# Fitting a nanobody to a DUF3791 protein

A lone phenylalanine stands among the aliphatic, polar and charged side chains of a mostly helical site on our target, the DUF3791 domain-containing protein from Prevotellaceae.

Target sequence: MDLTHNIIEYVNCCVGAFANRFKLTLAQSYAYLRRFKGIDFLIDCYAAEHTLSIEDVVEDIMLLCQKNGGRVGC

Starting nanobody: QLQLVESGGGLVQAGGSMRLSCAASGFSDDDRVGWHRQAPGKQRELVAKIRGDSTSYDDSVKGRFTISRDNTKNTVYLQMNSLKVEDTAVYYCAAIVLRPGDSGAYWGQGTQVTVSS

Here is the predicted structure of the unmutated complex.
Amino acid sequence: MDLTHNIIEYVNCCVGAFANRFKLTLAQSYAYLRRFKGIDFLIDCYAAEHTLSIEDVVEDIMLLCQKNGGRVGC
Amino acid sequence: QLQLVESGGGLVQAGGSMRLSCAASGFSDDDRVGWHRQAPGKQRELVAKIRGDSTSYDDSVKGRFTISRDNTKNTVYLQMNSLKVEDTAVYYCAAIVLRPGDSGAYWGQGTQVTVSS
């Protein structure tokens, strides 16, 4: 649970930062990131991604989601 | 699927220089590549990273280390100058891949850098 707890908190932080960056509600940000594989990416890559600045992480999930069909940040 | 192989580590005297290489089976321009290091008994820490032409460094290595990328060779380099004993660590290359189907983080096996006083 401790690692899982840390990843959940991290994902919530990133969803919030993405929402702020792109002027979305938290619900819109979460739904978008879930739909376009952003949430899965953050979970799978936690070990590497959590070493980056939040600005870098937001850029990564923006680009990742765009490659999966999302339009936010275009 | 992405294969990363670090090389170039070894023993060097303090004040010396060394270049590490991270050879990949393939890099895309959107891939983020970083060098991490882990000293004995310490947590792995990010040292430098690159995506395209954008680079960033940990404060402990700014002005001494330079990360660079040669896309024709699918290789990322870490030039380490003015080495200090505290730079002694295993150095790991990591790539964050965004391509659908291959997205994820990929790590090399590490290369030992030992700086003697």

Residues are numbered sequentially along each chain, not by an antibody scheme. All structures and binding effects here are computed rather than measured, so they may be mistaken.

At the start, the binder's CDR3 lies across target F41, while binder R32, K49 and R51 face an acidic patch formed by target D56, E59 and D60. Each round makes one mutation in the template, meaning the best design so far.

## Round 1

Q: What does S to P at position 103, in CDR3, do?

A: It is expected to reduce affinity. Serine only grazes target L64, whereas proline rests against F41 and L64. Proline also restricts the backbone, which may cost more than the packing returns. The starting design remains the template.

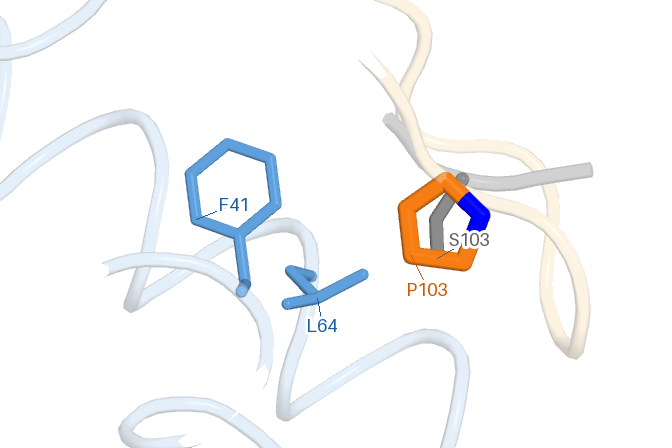
S to P at position 103 near target F41 and L64, with the old side chain gray, the new one orange and target residues blue. The close-ups each come from a single predicted structure, whose polar contacts are dashed; the text counts only contacts that most of the models share.

## Round 2

Q: How does A to E at position 105, also in CDR3, fare?

A: The modelled interface improves. Alanine touches only target C45. Glutamate keeps that contact, reaches A47 and A48, and hydrogen bonds to the A48 backbone, plausibly anchoring the loop. Binder L46 also settles against target T51. This design becomes the template.

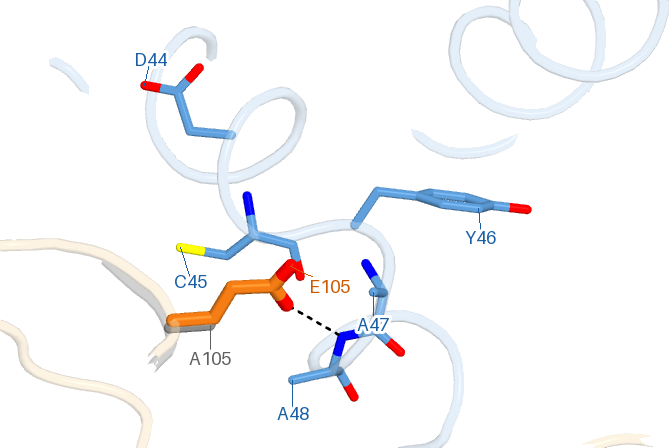
A to E at position 105, beside target C45, A47 and A48.

## Round 3

Q: What follows from I to Y at position 96, in CDR3?

A: The modelled interface deteriorates sharply. Isoleucine nestles against target F41, A48 and E49, but the tyrosine variant cannot be placed reliably. Its ring may be too large for the space. I96 stays.

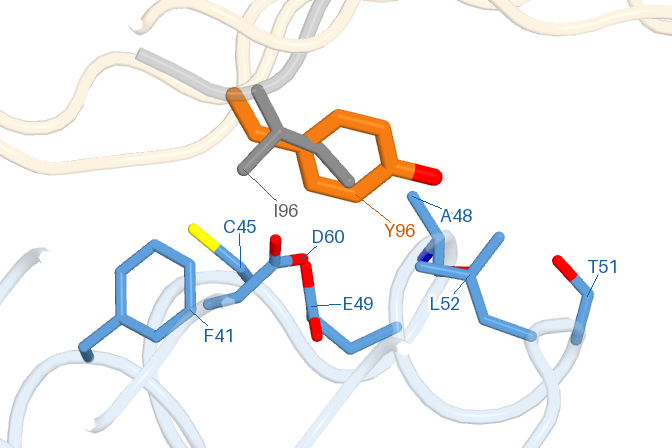
I to Y at position 96, with target F41, A48 and E49.

## Round 4

Q: And I to H at position 96?

A: This is expected to reduce affinity greatly, so isoleucine is kept. Histidine trades isoleucine's packing for a hydrogen bond to target E49. Binder R51 gains contact with target L63, but binder H36 and L46 leave target T51. A polar bond seems a poor substitute for hydrophobic fit here.

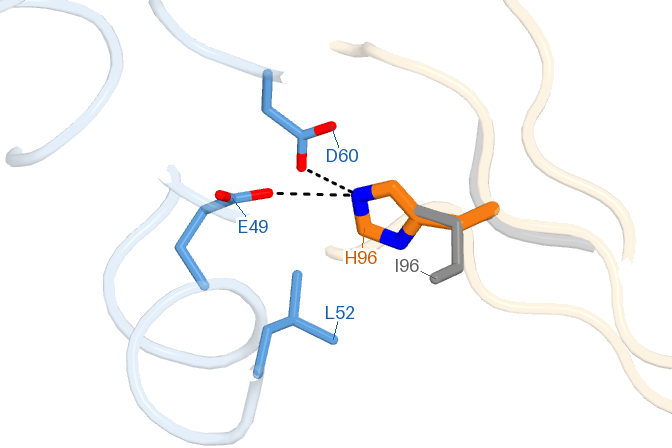
I to H at position 96 near target E49, L52 and D60, with the old binder laid onto the new pose.

## Round 5

Q: With binder E105 in place, what comes of S to P at position 103?

A: Again the modelled interface deteriorates, and serine stays. As before, a glancing contact with target L64 becomes packing against F41 and L64, so the nearby glutamate does not rescue proline.

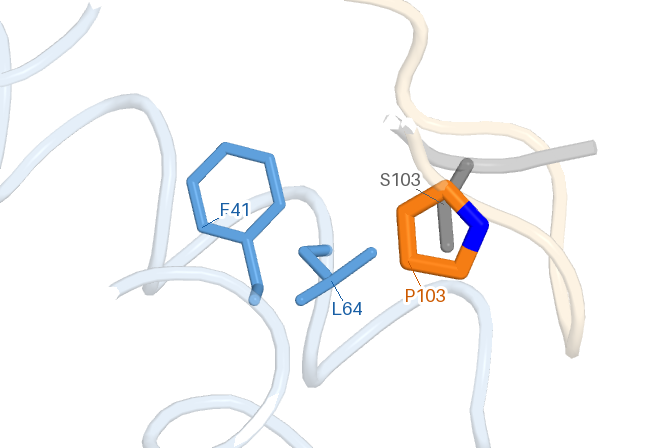
S to P at position 103, beside target F41 and L64.

## Round 6

Q: What happens with L to Y at position 98, in CDR3?

A: Affinity is expected to fall steeply. Leucine lies against target F41, L63 and K67, a surface that suits a nonpolar side chain. Tyrosine yields no trustworthy binding arrangement, perhaps because its shape does not fit there. The template keeps L98.

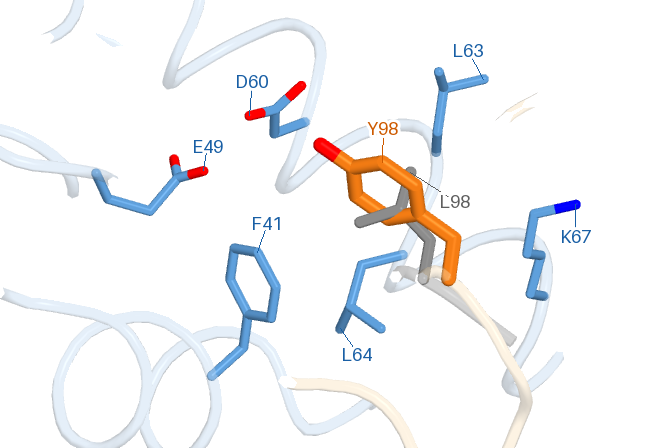
L to Y at position 98, laid onto the earlier design's pose near target F41, L63 and K67.

## Round 7

Q: What is the effect of V to I at position 33, in CDR1?

A: Predicted affinity is essentially unchanged. Neither side chain makes lasting contact with the target, which probably explains why an extra carbon matters little. Valine is retained.

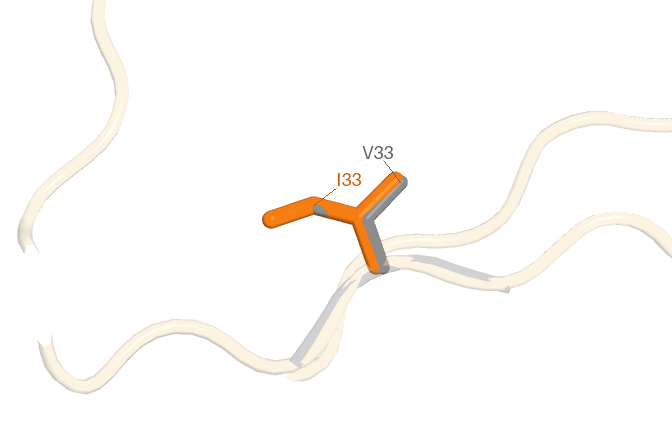
V to I at position 33, with no target residue close enough to draw.

## Round 8

Q: How about L to F at position 98?

A: The modelled interface deteriorates badly, and leucine stays. Phenylalanine keeps leucine's partners and adds target D60 and L64. Among other shifts, the backbone of binder G101 hydrogen bonds to target N68, while binder K49 stops packing against target D56. These mostly added contacts do not explain the result.

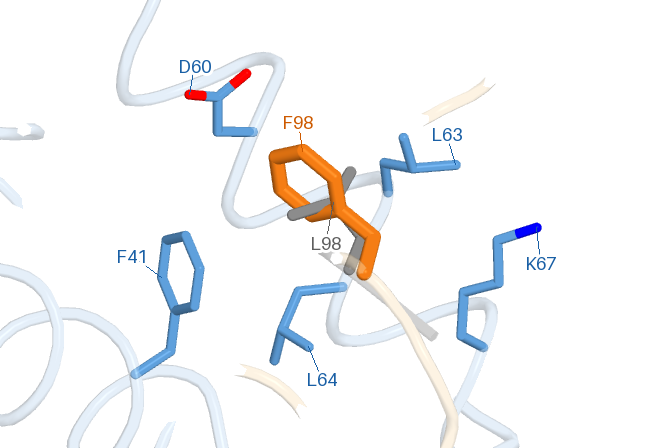
L to F at position 98, among target F41, D60, L63, L64 and K67.

## Round 9

Q: Where does R to K at position 32, in CDR1, lead?

A: It is expected to reduce affinity. Arginine forms salt bridges with target D56, E59 and D60 and bonds to the D56 backbone. Lysine retains only the D60 bridge and packing against L52, and binder L46 loses target T51. Arginine's broad guanidinium group probably spans the acidic patch better, and it stays.

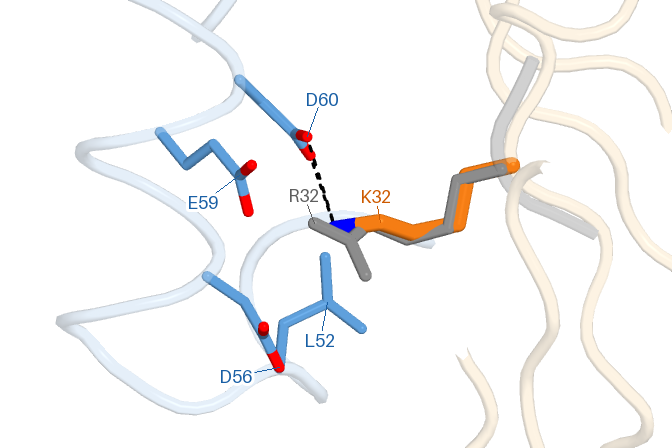
R to K at position 32, facing target L52, D56, E59 and D60.

## Round 10

Q: What does E to R at position 105 bring?

A: The modelled interface deteriorates severely, leaving no dependable pose. Glutamate accepts a hydrogen bond from the backbone of target A48, a role that the larger, positive arginine presumably cannot fill. The mutation is dropped.

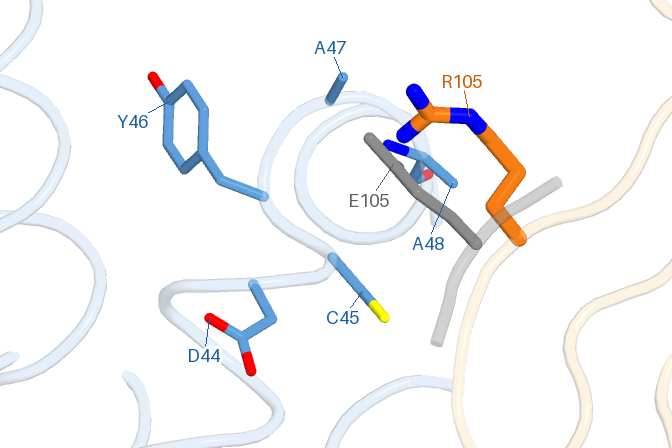
E to R at position 105, near target C45, A47 and A48.

## Round 11

Q: How does L to I at position 98 compare with the template?

A: Affinity is expected to drop, so leucine remains. Isoleucine adds target D60 and L64 to leucine's contacts, and binder S103 meets target F41. Since these side chains are isomers, the position of the branch may matter more than the extra contacts.

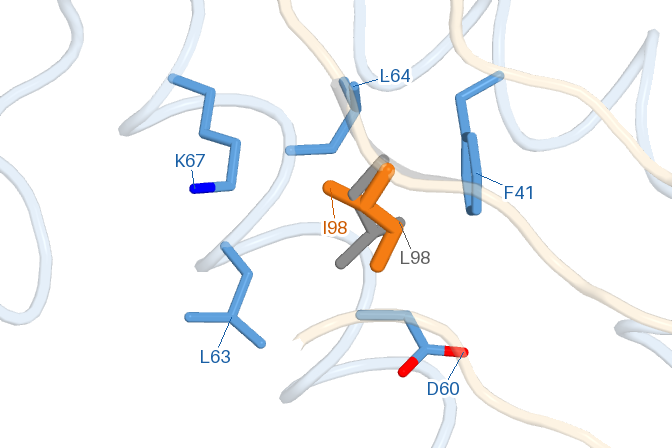
L to I at position 98, among target F41, D60, L63, L64 and K67.

## Round 12

Q: What about E to D at position 105?

A: This mutation is expected to enhance affinity. Aspartate keeps the packing against target C45 and A48 and the bond to the A48 backbone, though it gives up A47, and binder K49 no longer packs against target D56. A shorter acid may make the same bond while sacrificing less flexibility. The template now carries D105.

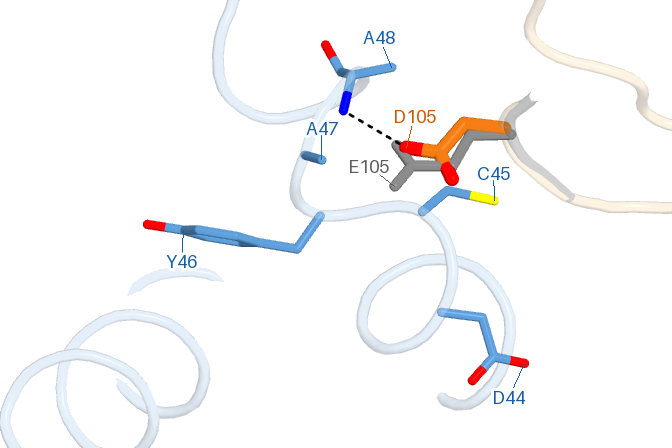
E to D at position 105, beside target C45, A47 and A48.

## Round 13

Q: What results from P to T at position 100, in CDR3?

A: The modelled interface deteriorates. Proline leans on target K67 and N68, whereas threonine instead hydrogen bonds to the K67 backbone. The ring may both supply packing and hold the loop's shape, and it is kept.

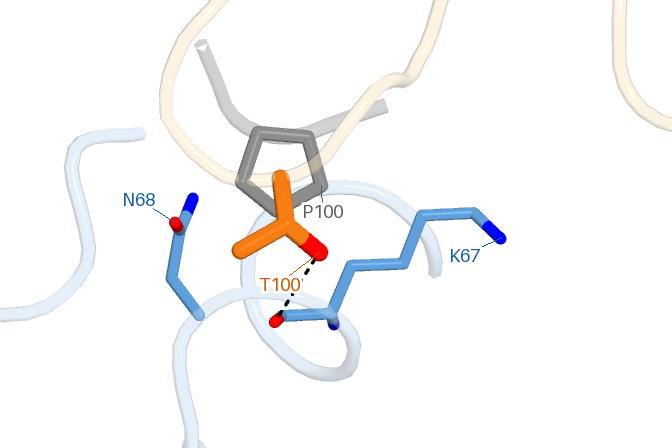
P to T at position 100, next to target K67 and N68.

## Round 14

Q: How does the design respond to R to D at position 51, in CDR2?

A: A large loss of affinity is predicted. The salt bridges to target E59 and D60 vanish, and aspartate is probably repelled by these acids. Binder R32 also loses its hold on target L52 and D56. A new hydrogen bond from binder H36 to target T51 does not compensate, so R51 stays.

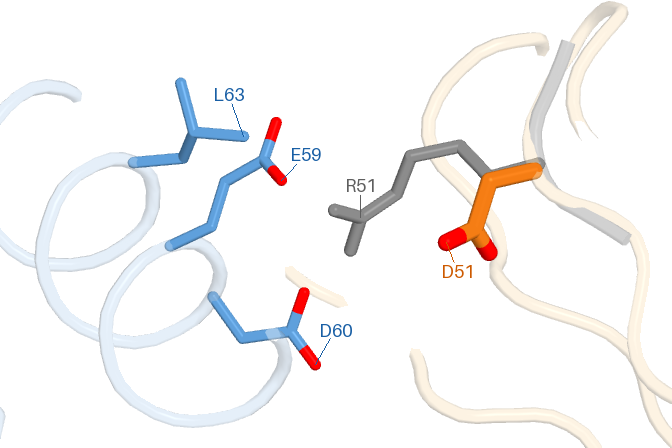
R to D at position 51, with target E59, D60 and L63.

## Round 15

Q: What does L to W at position 98 do?

A: It is expected to reduce affinity markedly and is set aside. Tryptophan holds target F41 and L63 but exchanges K67 for L64. Despite gains at binder I96 and D105, binder R32 loses its bridge to target E59, and binder P100 leaves target K67. The bulky ring may displace its neighbours.

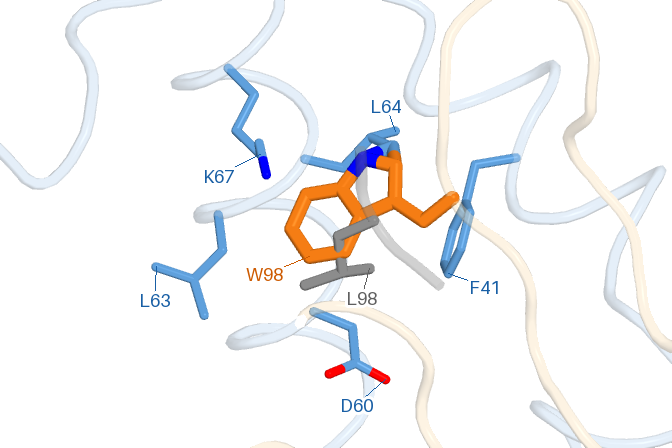
L to W at position 98, near target F41, L63, L64 and K67.

## Round 16

Q: And R to L at position 32?

A: The modelled interface deteriorates greatly, so arginine remains. Leucine still touches target L52 but cannot form salt bridges with D56, E59 or D60. Together with the milder setback from lysine, this suggests that both charge and geometry count.

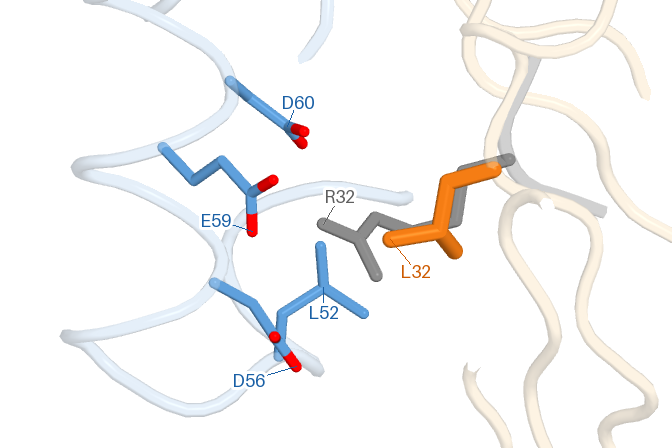
R to L at position 32, facing target L52, D56, E59 and D60.

## Round 17

Q: How does I to L at position 96 turn out?

A: The modelled interface is about as good as before, and the template is unchanged. Leucine keeps target A48 and E49 and swaps F41 for C45, while binder S103 picks up target F41. The position seems to accept either aliphatic shape.

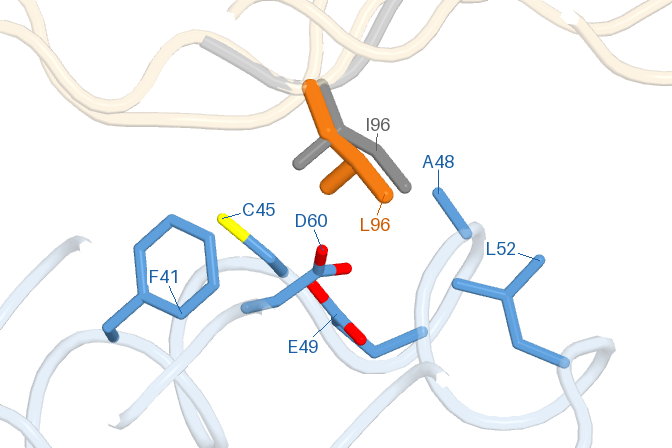
I to L at position 96, among target F41, C45, A48 and E49.

## Round 18

Q: What follows from L to K at position 98?

A: It is expected to reduce affinity substantially, and leucine is kept. Lysine retains leucine's contacts and forms a salt bridge with target D60, but binder R51 loses its own bridge to that residue. The design may merely move a bridge while placing a charge in nonpolar surroundings.

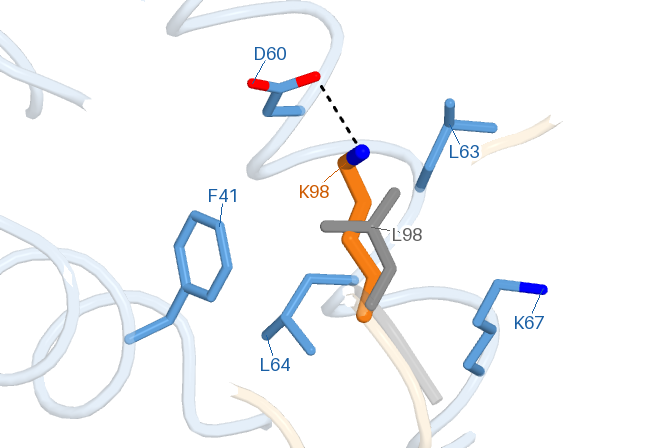
L to K at position 98, near target F41, D60 and L63.

## Round 19

Q: What happens with S to N at position 103?

A: The modelled interface deteriorates steeply, and serine stays. Asparagine presses against target F41 and L64, which serine only brushes. As with proline, closer contact accompanies a poorer result, suggesting that there is little room here.

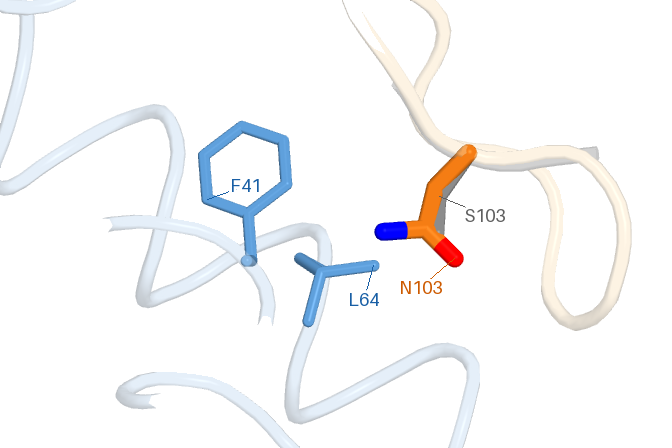
S to N at position 103, beside target F41 and L64.

## What this target wants

The best design differs from the start only by A to D at position 105. It is expected to bind more tightly, and its interface is modelled with confidence.

Final sequence: QLQLVESGGGLVQAGGSMRLSCAASGFSDDDRVGWHRQAPGKQRELVAKIRGDSTSYDDSVKGRFTISRDNTKNTVYLQMNSLKVEDTAVYYCAAIVLRPGDSGDYWGQGTQVTVSS

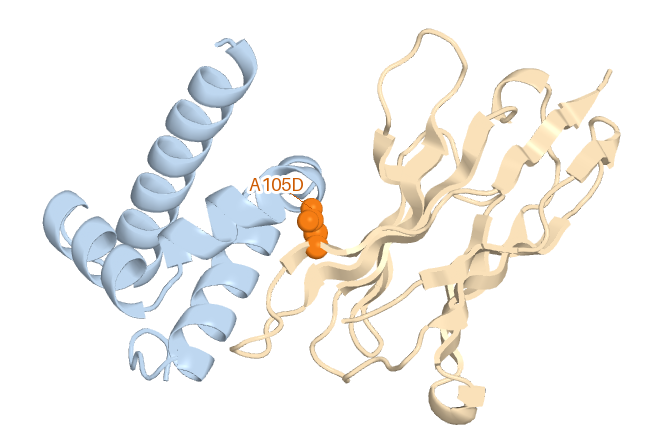
The whole final complex, with the target pale blue, the binder pale orange and the changed side chain as orange spheres.

The predictions favor arginines at binder positions 32 and 51, opposite target D56, E59 and D60. Around target F41 they favor aliphatic side chains: isoleucine or leucine at binder position 96, and specifically leucine at 98. Position 105 does best with a short acid that bonds to the backbone of target A48, while proline at 100 and a small serine at 103 suit the rest of the loop.

They argue against aromatic rings at 96 or 98, lysine at 98, arginine at 105, larger residues at 103, and any loss of positive charge at 32 or 51, even when the change brings new contacts.